Biochemist: The target is the gliding motility lipoprotein GldH from a Bacteroidales bacterium, possibly just one domain of it.

Its sequence is: MFLKNHKWFFAVLASLLFLHTGCSAPSSAQRELVVPAVWEKGHKLTLQLSLPQLNTRYCVFLDLRVSKEYPYDYLSVVLTYAPEALSSARGQPSTDTLWLPLLPQQALRSGQFLDYRLPVNTDGIWASDSVFYWQMEHNMPQASLRGLLKAGILMKMQENGEK

The starting 90-residue minibinder is: SRYFPFAGLGGAIYLITEEGELYELKAPPEAADQLSPDSPVYRYMMIRRAARRALRRLKRRARKEGSPELKRVYREAKRFFRKNRFRLPR

Here is the predicted structure of the unmutated complex.
């Protein structure tokens, strides 16, 4: 009786722990890097993400940390991305040119910084490989860009039935 | 929400939301050159139905508030979208 109850209790406890780990189970991959103090046009920032699951769609967000002294209310970037297995497919990477508003109400304040999480692909990217490569370069009119501190990519699994 | 950037006369840069909110953006000189028909921001501007709704909401707001400035910006937005091959729905 007691052995049987303790085994059942541990099975129930393990199931409850699985539910909590299921709520915290990885459903996203995120990587960011420090932006050069002077970001020259044509300078590509490269990010590699290891995805938690294959054969599913990921929504994409651009994460930015911006100095409060950044002088503009937008950022234009060129994103180039491909799965690691692209060489076997002989395909070309995808390139998107984005024009991203940096509105104050979209930012989280962090001391002297503004943090943004901007949706850049909500339709989703099909992940056929566990590793994705991203390249980012600025597309502002000037050659040298200052005021960006960090830039990153978040790939988050697209939730089924969430519309 | 979707955003519809446009350049006004004199190169001022604006953003209108699907809800009809209007923002004037701080932008570098010549930013308007990025908002041409050959610009790679194409994907945000090809959703004509959403842009039409934003324009109508801006027009309605300009009338309700009686703002000559909002009416001017509305005309500039309409001119920009027409020039960049957004046909306004009938």
């Amino acid at each position: 009786m007691f052995l049987k109850n303790h085994k059942w209790f541990f099975a129930v406890l393990a199931s409850l722990l699985f539910l909590h780990t299921g709520c915290s189970a990885p459903s996203s991959a995120q990587r960011e890097l420090v932006v050069p103090a002077v970001w020259e046009k044509g300078h590509k920032l490269t990010l590699q993400l290891s995805l938690p699951q294959l054969n599913t769609r990921y929504c994409v967000f651009l994460d930015l940390r911006v100095s409060k002294e950044y002088p503009y209310d937008y950022l234009s970037v060129v994103l180039t991305y491909a799965p690691e297995a692209l060489s076997s497919a002989r395909g070309q990477p995808s390139t998107d040119t984005l024009w991203l508003p940096l509105l104050p109400q979209q930012a989280l304040r962090s001391g002297q910084f503004l943090d943004y999480r901007l949706p850049v692909n909500t339709d989703g990217i099909w992940a056929s490989d566990s590793v994705f490569y991203w390249q980012m370069e600025h597309n502002m009119p000037q050659a040298s860009l200052r005021g960006l501190l960090k830039a990153g990519i978040l790939m988050k699994m697209q939730e089924n039935g969430e519309k | 929400s979707r955003y519809f950037p446009f350049a006004g006369l004199g190169g001022a840069i604006y953003l209108i939301t699907e809800e009809g909110e209007l923002y004037e953006l701080k932008a570098p000189p010549e930013a308007a050159d990025q908002l041409s028909p050959d610009s790679p921001v194409y994907r945000y501007m090809m959703i004509r139905r959403a842009a039409r709704r934003a324009l109508r909401r801006l027009k309605r707001r300009a009338r309700k508030e009686g703002s000559p400035e909002l009416k001017r910006v509305y005309r500039e937005a309409k001119r920009f979208f027409r020039k960049n091959r957004f046909r306004l729905p009938r």

Where does it sit?

Structural biologist: Across several strands and adjoining loops, where the target offers aromatic Y74 and W99, prolines P101 and P141, and acidic D73. Everything said here about structures and binding comes from computational prediction rather than measurement.

Biochemist: Binder loop residue P28 nestles against target Y72, Y74, M140, P141 and Q142. How does P28I compare with the starting design?

Structural biologist: It is predicted to underperform badly, with no reliable placement on the target. Proline's compact ring probably both fits this niche and shapes the loop. P28 stays.

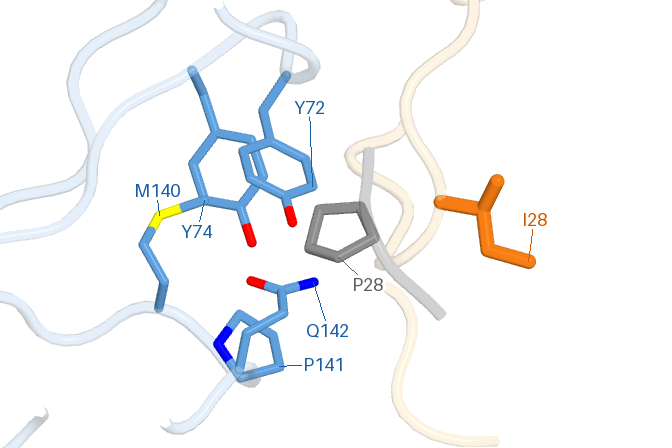
P28I beside target Y72, Y74 and P141, with the old side chain gray, the new one orange and target residues blue. These views use one predicted model apiece and draw its polar contacts as dashes; the text goes by what most predictions agree on, which may be fewer bonds.

Biochemist: In the same binder loop, A31 touches target Y74. What does A31E do to the strength of the complex?

Structural biologist: It greatly weakens it in the prediction, so it is dropped. No convincing arrangement emerges, perhaps because glutamate brings bulk and charge where only a methyl group meets the ring.

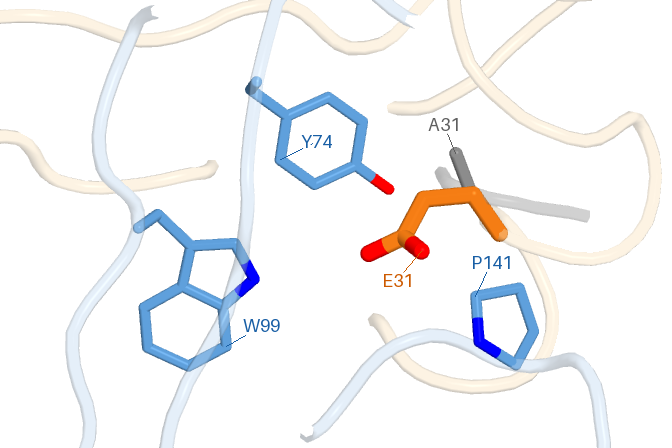
A31E with target Y74, W99 and P141.

Biochemist: Binder loop residue A27 also rests on target Y74. Does A27G bind more tightly than the running best?

Structural biologist: No, predicted binding is essentially unchanged, and A27 stays. Glycine only grazes target Y72 and Y74, while binder I13 picks up Y74 amid other shifts. The methyl group seems dispensable.

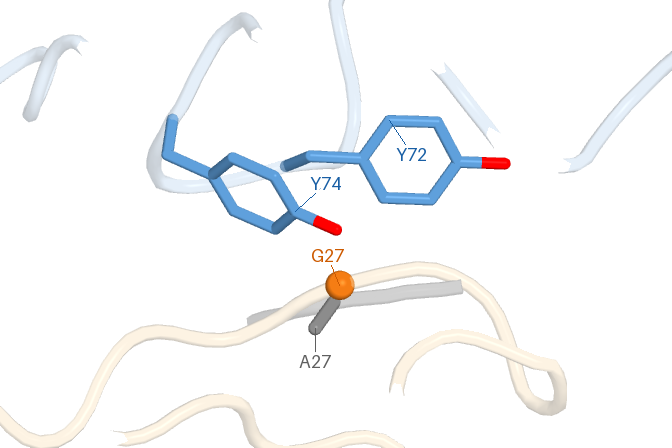
A27G with target Y72 and Y74.

Biochemist: L15, on the binder's second strand, contacts target P101 and L103. Does binding get worse or better with L15R?

Structural biologist: Much worse, by the prediction, with no dependable binding position. A long, charged arginine probably suits this nonpolar patch poorly. Leucine remains.

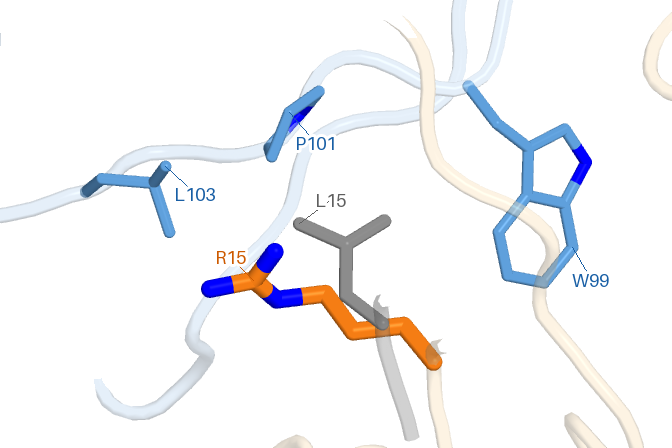
L15R with target W99, P101 and L103.

Biochemist: Binder loop residue Y44 has no lasting target contact. Does Y44N bind more poorly, as my colleague thinks?

Structural biologist: No, it is predicted to bind more strongly and becomes the running best. N44 makes no lasting contact either. Elsewhere, binder R2 gains a salt bridge to target D123, binder L25 shifts from target W99 to Y74, and binder Q34 reaches W99, while binder Y23 loses its hydrogen bond to target Q105. The benefit may be indirect; local contacts don't explain it.

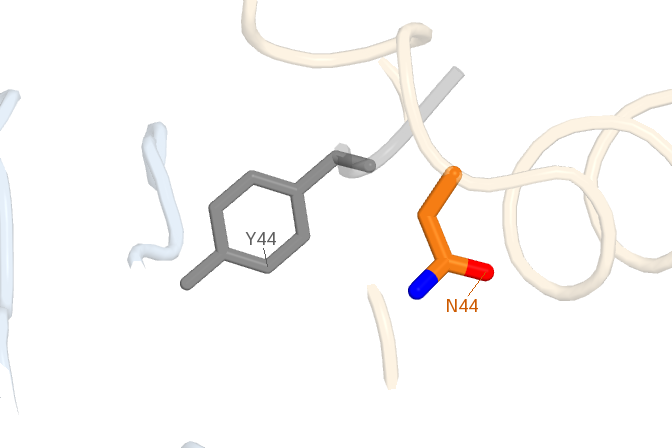
Y44N, with the old binder laid onto the new pose and no target residue close enough to draw.

Biochemist: With Y44N carried forward, L25 on the binder's third strand lies against target Y74. How does L25F compare with the running best?

Structural biologist: It is expected to fall far short, and the complex becomes uncertain. The rigid, larger ring may not fit where leucine does, so L25 stays.

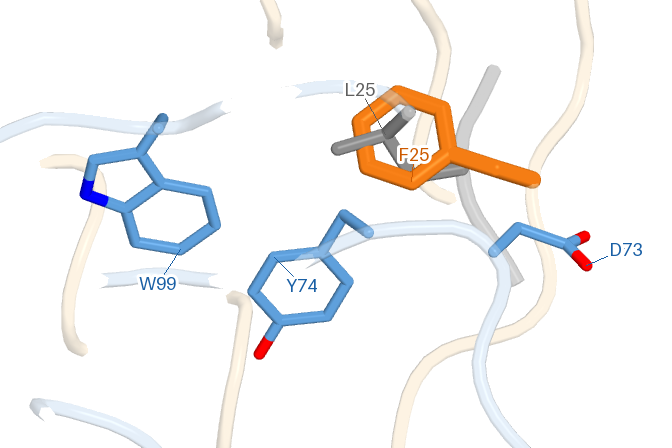
L25F with target D73, Y74 and W99.

Biochemist: Binder L15 now touches target P101. What does L15V do to the complex?

Structural biologist: It weakens predicted binding and is set aside. Valine still touches target P101, but the salt bridge to target D123 disappears among other rearrangements. Taken with the arginine trial, this suggests that both nonpolar character and leucine's reach matter.

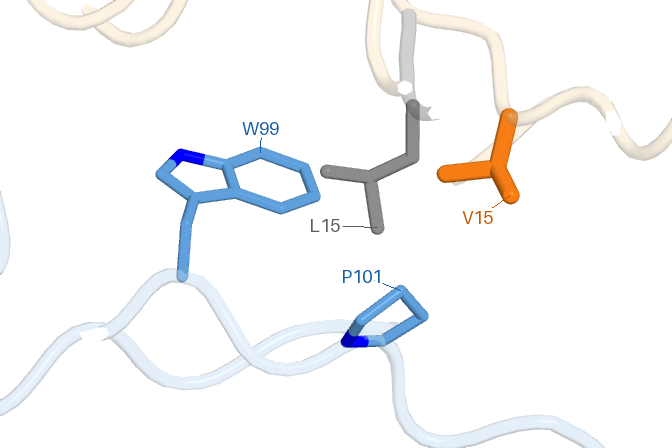
L15V with target W99 and P101.

Biochemist: Binder loop residue K26 touches target P71 and D73, and its backbone hydrogen-bonds to D73. Does K26I bind more tightly?

Structural biologist: No, computed binding is far weaker, with no trustworthy placement. A branched, nonpolar side chain may disturb the backbone pairing and be a poor neighbor for aspartate. K26 stays.

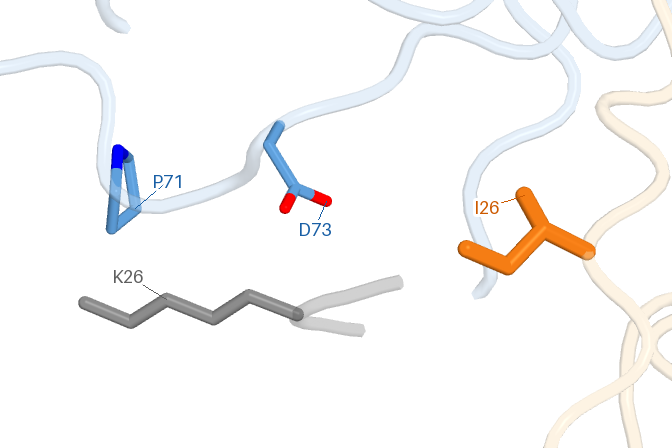
K26I laid onto the earlier design's pose, with target P71 and D73.

Biochemist: In the binder, terminal S1 grazes target P119 and T122, first-strand Y3 meets target P101, L25 meets target Y74, and loop residue L35 meets target W99. Is binding worse or better with S1Y, Y3I, L25N and L35I together?

Structural biologist: Far worse, the prediction says, and none is kept. The binder has no clear docking position. Polar asparagine might spoil the packing at 25, but this trial cannot single out one mutation.

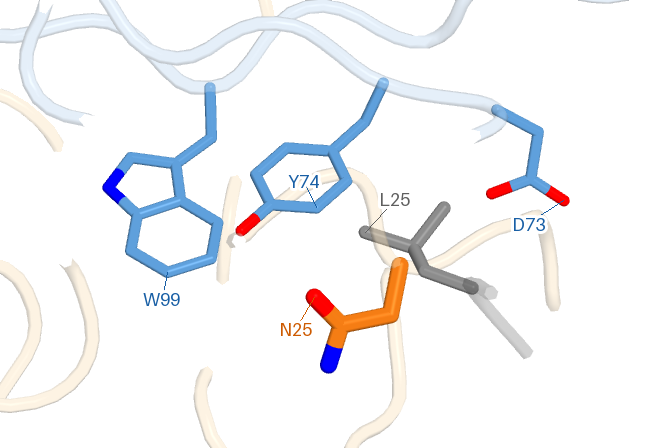
L25N laid onto the earlier design's pose, with target D73, Y74 and W99.

Biochemist: Back at binder K26, beside target P71 and D73, my colleague expects K26M to bind more poorly. Is that so?

Structural biologist: Yes, it is predicted to bind far more poorly, again without a reliable complex, and is dropped. Methionine is unbranched like lysine, so branching alone cannot account for both substitutions. Losing the positive charge near target D73 is a plausible shared cause.

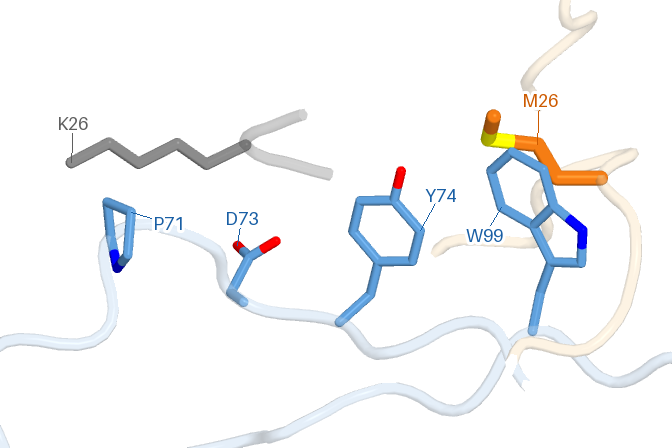
K26M laid onto the earlier design's pose, with target P71, D73, Y74 and W99.

Biochemist: Binder loop residue R2 pairs with target D123, first-strand P5 touches target W99, and L25 touches target Y74. Binder loop residue Q34 contacts target W99 and P141 and hydrogen-bonds to the target's N139 backbone. How does combining R2F, P5I, L25E and Q34E compare with the running best?

Structural biologist: It is modelled to underperform severely, with no credible placement, so all are discarded. Removing a positive charge and adding negative ones may be unfavorable near the target's aspartates, though altered packing could matter as much.

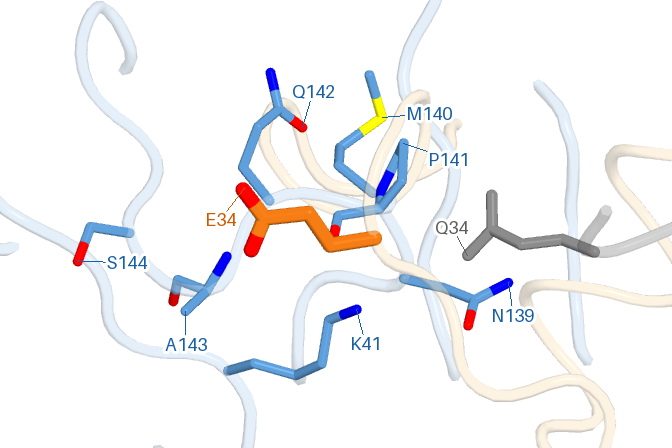
Q34E laid onto the earlier design's pose, with target K41, N139, P141 and their neighbors.

Biochemist: What does K26R, at the binder position whose backbone pairs with target D73, do to the complex?

Structural biologist: It probably weakens it, though this prediction is less certain, and lysine stays. Arginine preserves the backbone bonds and adds a salt bridge to target D73, but no longer touches target P71, and binder Q34 leaves target W99. Positive charge seems to preserve the arrangement, with lysine perhaps fitting better.

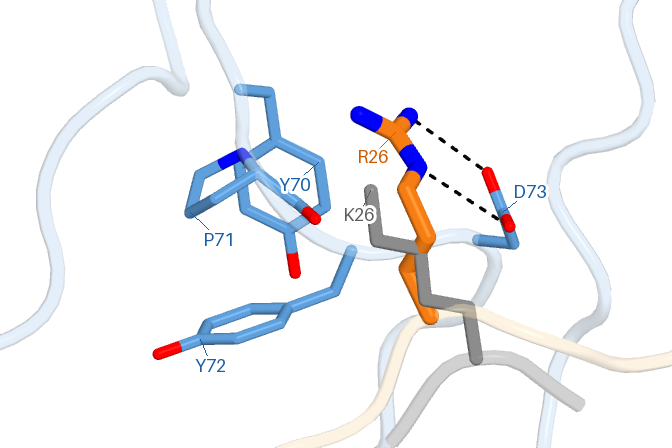
K26R with target Y70, P71, Y72 and D73.

Biochemist: Binder Q34 reaches target W99, P141 and the N139 backbone. Does Q34I bind more tightly than the running best?

Structural biologist: No, predicted binding is weaker, so Q34 remains. Isoleucine makes no persistent target contact, and binder I13 moves from target W99 to Y74. The shorter side chain, with no amide to hydrogen-bond, probably cannot hold the target loop.

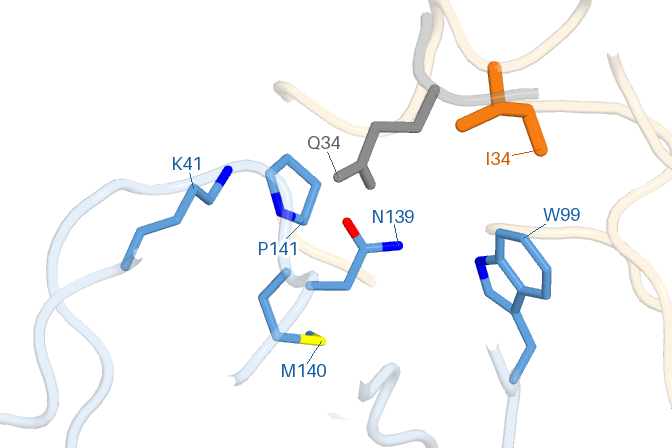
Q34I with target W99, N139 and P141.

Biochemist: Consider binder mutations A7P in the first strand, D33E in a loop, and R63K and K83R in the first and second helices. None of the old residues steadily touches the target. Does binding get worse or better?

Structural biologist: Better, according to the prediction, and this becomes the running best. The new residues also lack steady contacts. However, binder Y3 gains a hydrogen bond to the backbone of target W99, binder V41 meets that tryptophan, and binder Y23 regains target Q105. Binder R2, L25 and Q34 lose their respective contacts with target D123, Y74 and W99. The binder may settle differently, but no single mutation can take the credit.

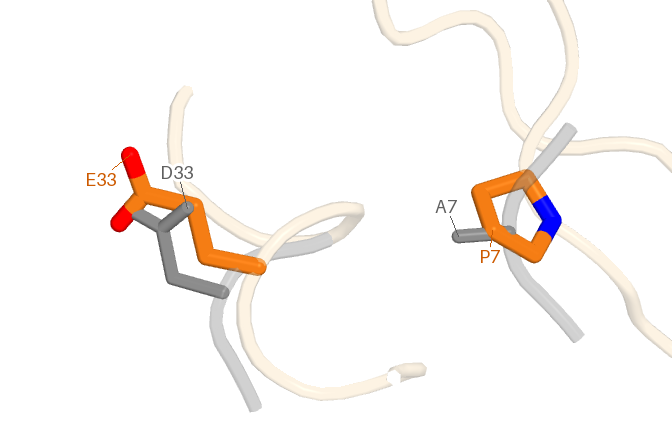
A7P and D33E, with no target residue close enough to draw.

Biochemist: In that design, binder E24 on the third strand grazes target D73. In the binder's loops, A27 touches target Y74, N44 now hydrogen-bonds to target D96, and R85 has no regular partner. My colleague thinks E24K, A27I, N44Q and R85F together bind more poorly. Do they?

Structural biologist: Yes, far more poorly in the prediction, with no well-defined complex, so none is adopted. Crowding at 27 or a disrupted hydrogen bond at 44 could contribute, but the effects cannot be separated.

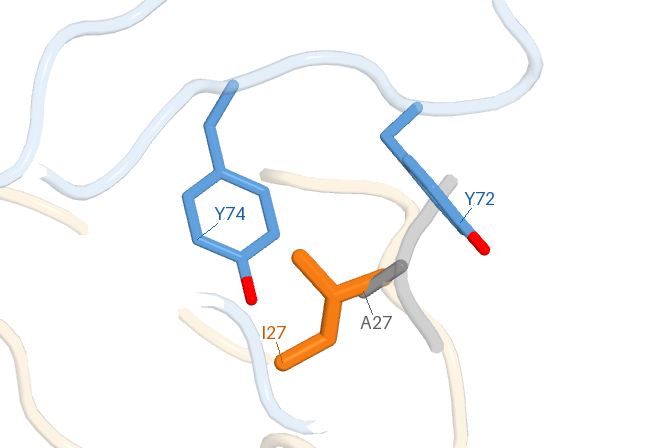
A27I with target Y72 and Y74.

Biochemist: Which design is best overall?

Structural biologist: The one carrying Y44N with A7P, D33E, R63K and K83R. It is predicted to bind far better than the start, with a confidently modelled interface.

Its sequence is: SRYFPFPGLGGAIYLITEEGELYELKAPPEAAEQLSPDSPVYRNMMIRRAARRALRRLKRRAKKEGSPELKRVYREAKRFFRRNRFRLPR

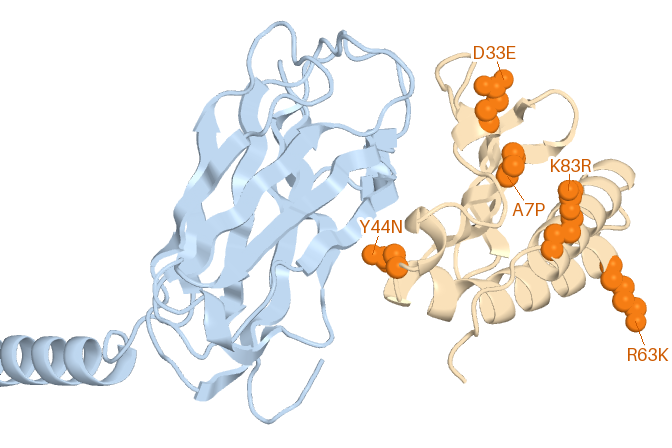
The final complex, with the target pale blue, the binder pale orange and side chains that differ from the start as orange spheres.

Biochemist: So what does this target want from a binder?

Structural biologist: The predictions favor closely fitted, largely nonpolar packing. Binder Y3, P5, I13, L15, L25, L35 and V41 gather around target W99, with leucine preferred over the alternatives tried at 15 and 25. Binder P28 fills the niche between target Y74 and P141, while position 27 accepts alanine or glycine.

Around that core, they favor lysine at binder 26, its backbone paired with target D73, and glutamine at 34 beside target P141. The best design also has hydrogen bonds from binder Y23 and N44 to target Q105 and D96, binder M46 against target P119 and V120, and a salt bridge from binder R49 to target D123, though their separate contributions are unknown.

They argue against charge at binder 15, glutamate at 31, an aromatic ring at 25, isoleucine at 28, and nonpolar replacements at 26 or 34. Both predicted gains come from positions that lack steady target contact when mutated, which favors preserving the contact core and varying its surroundings.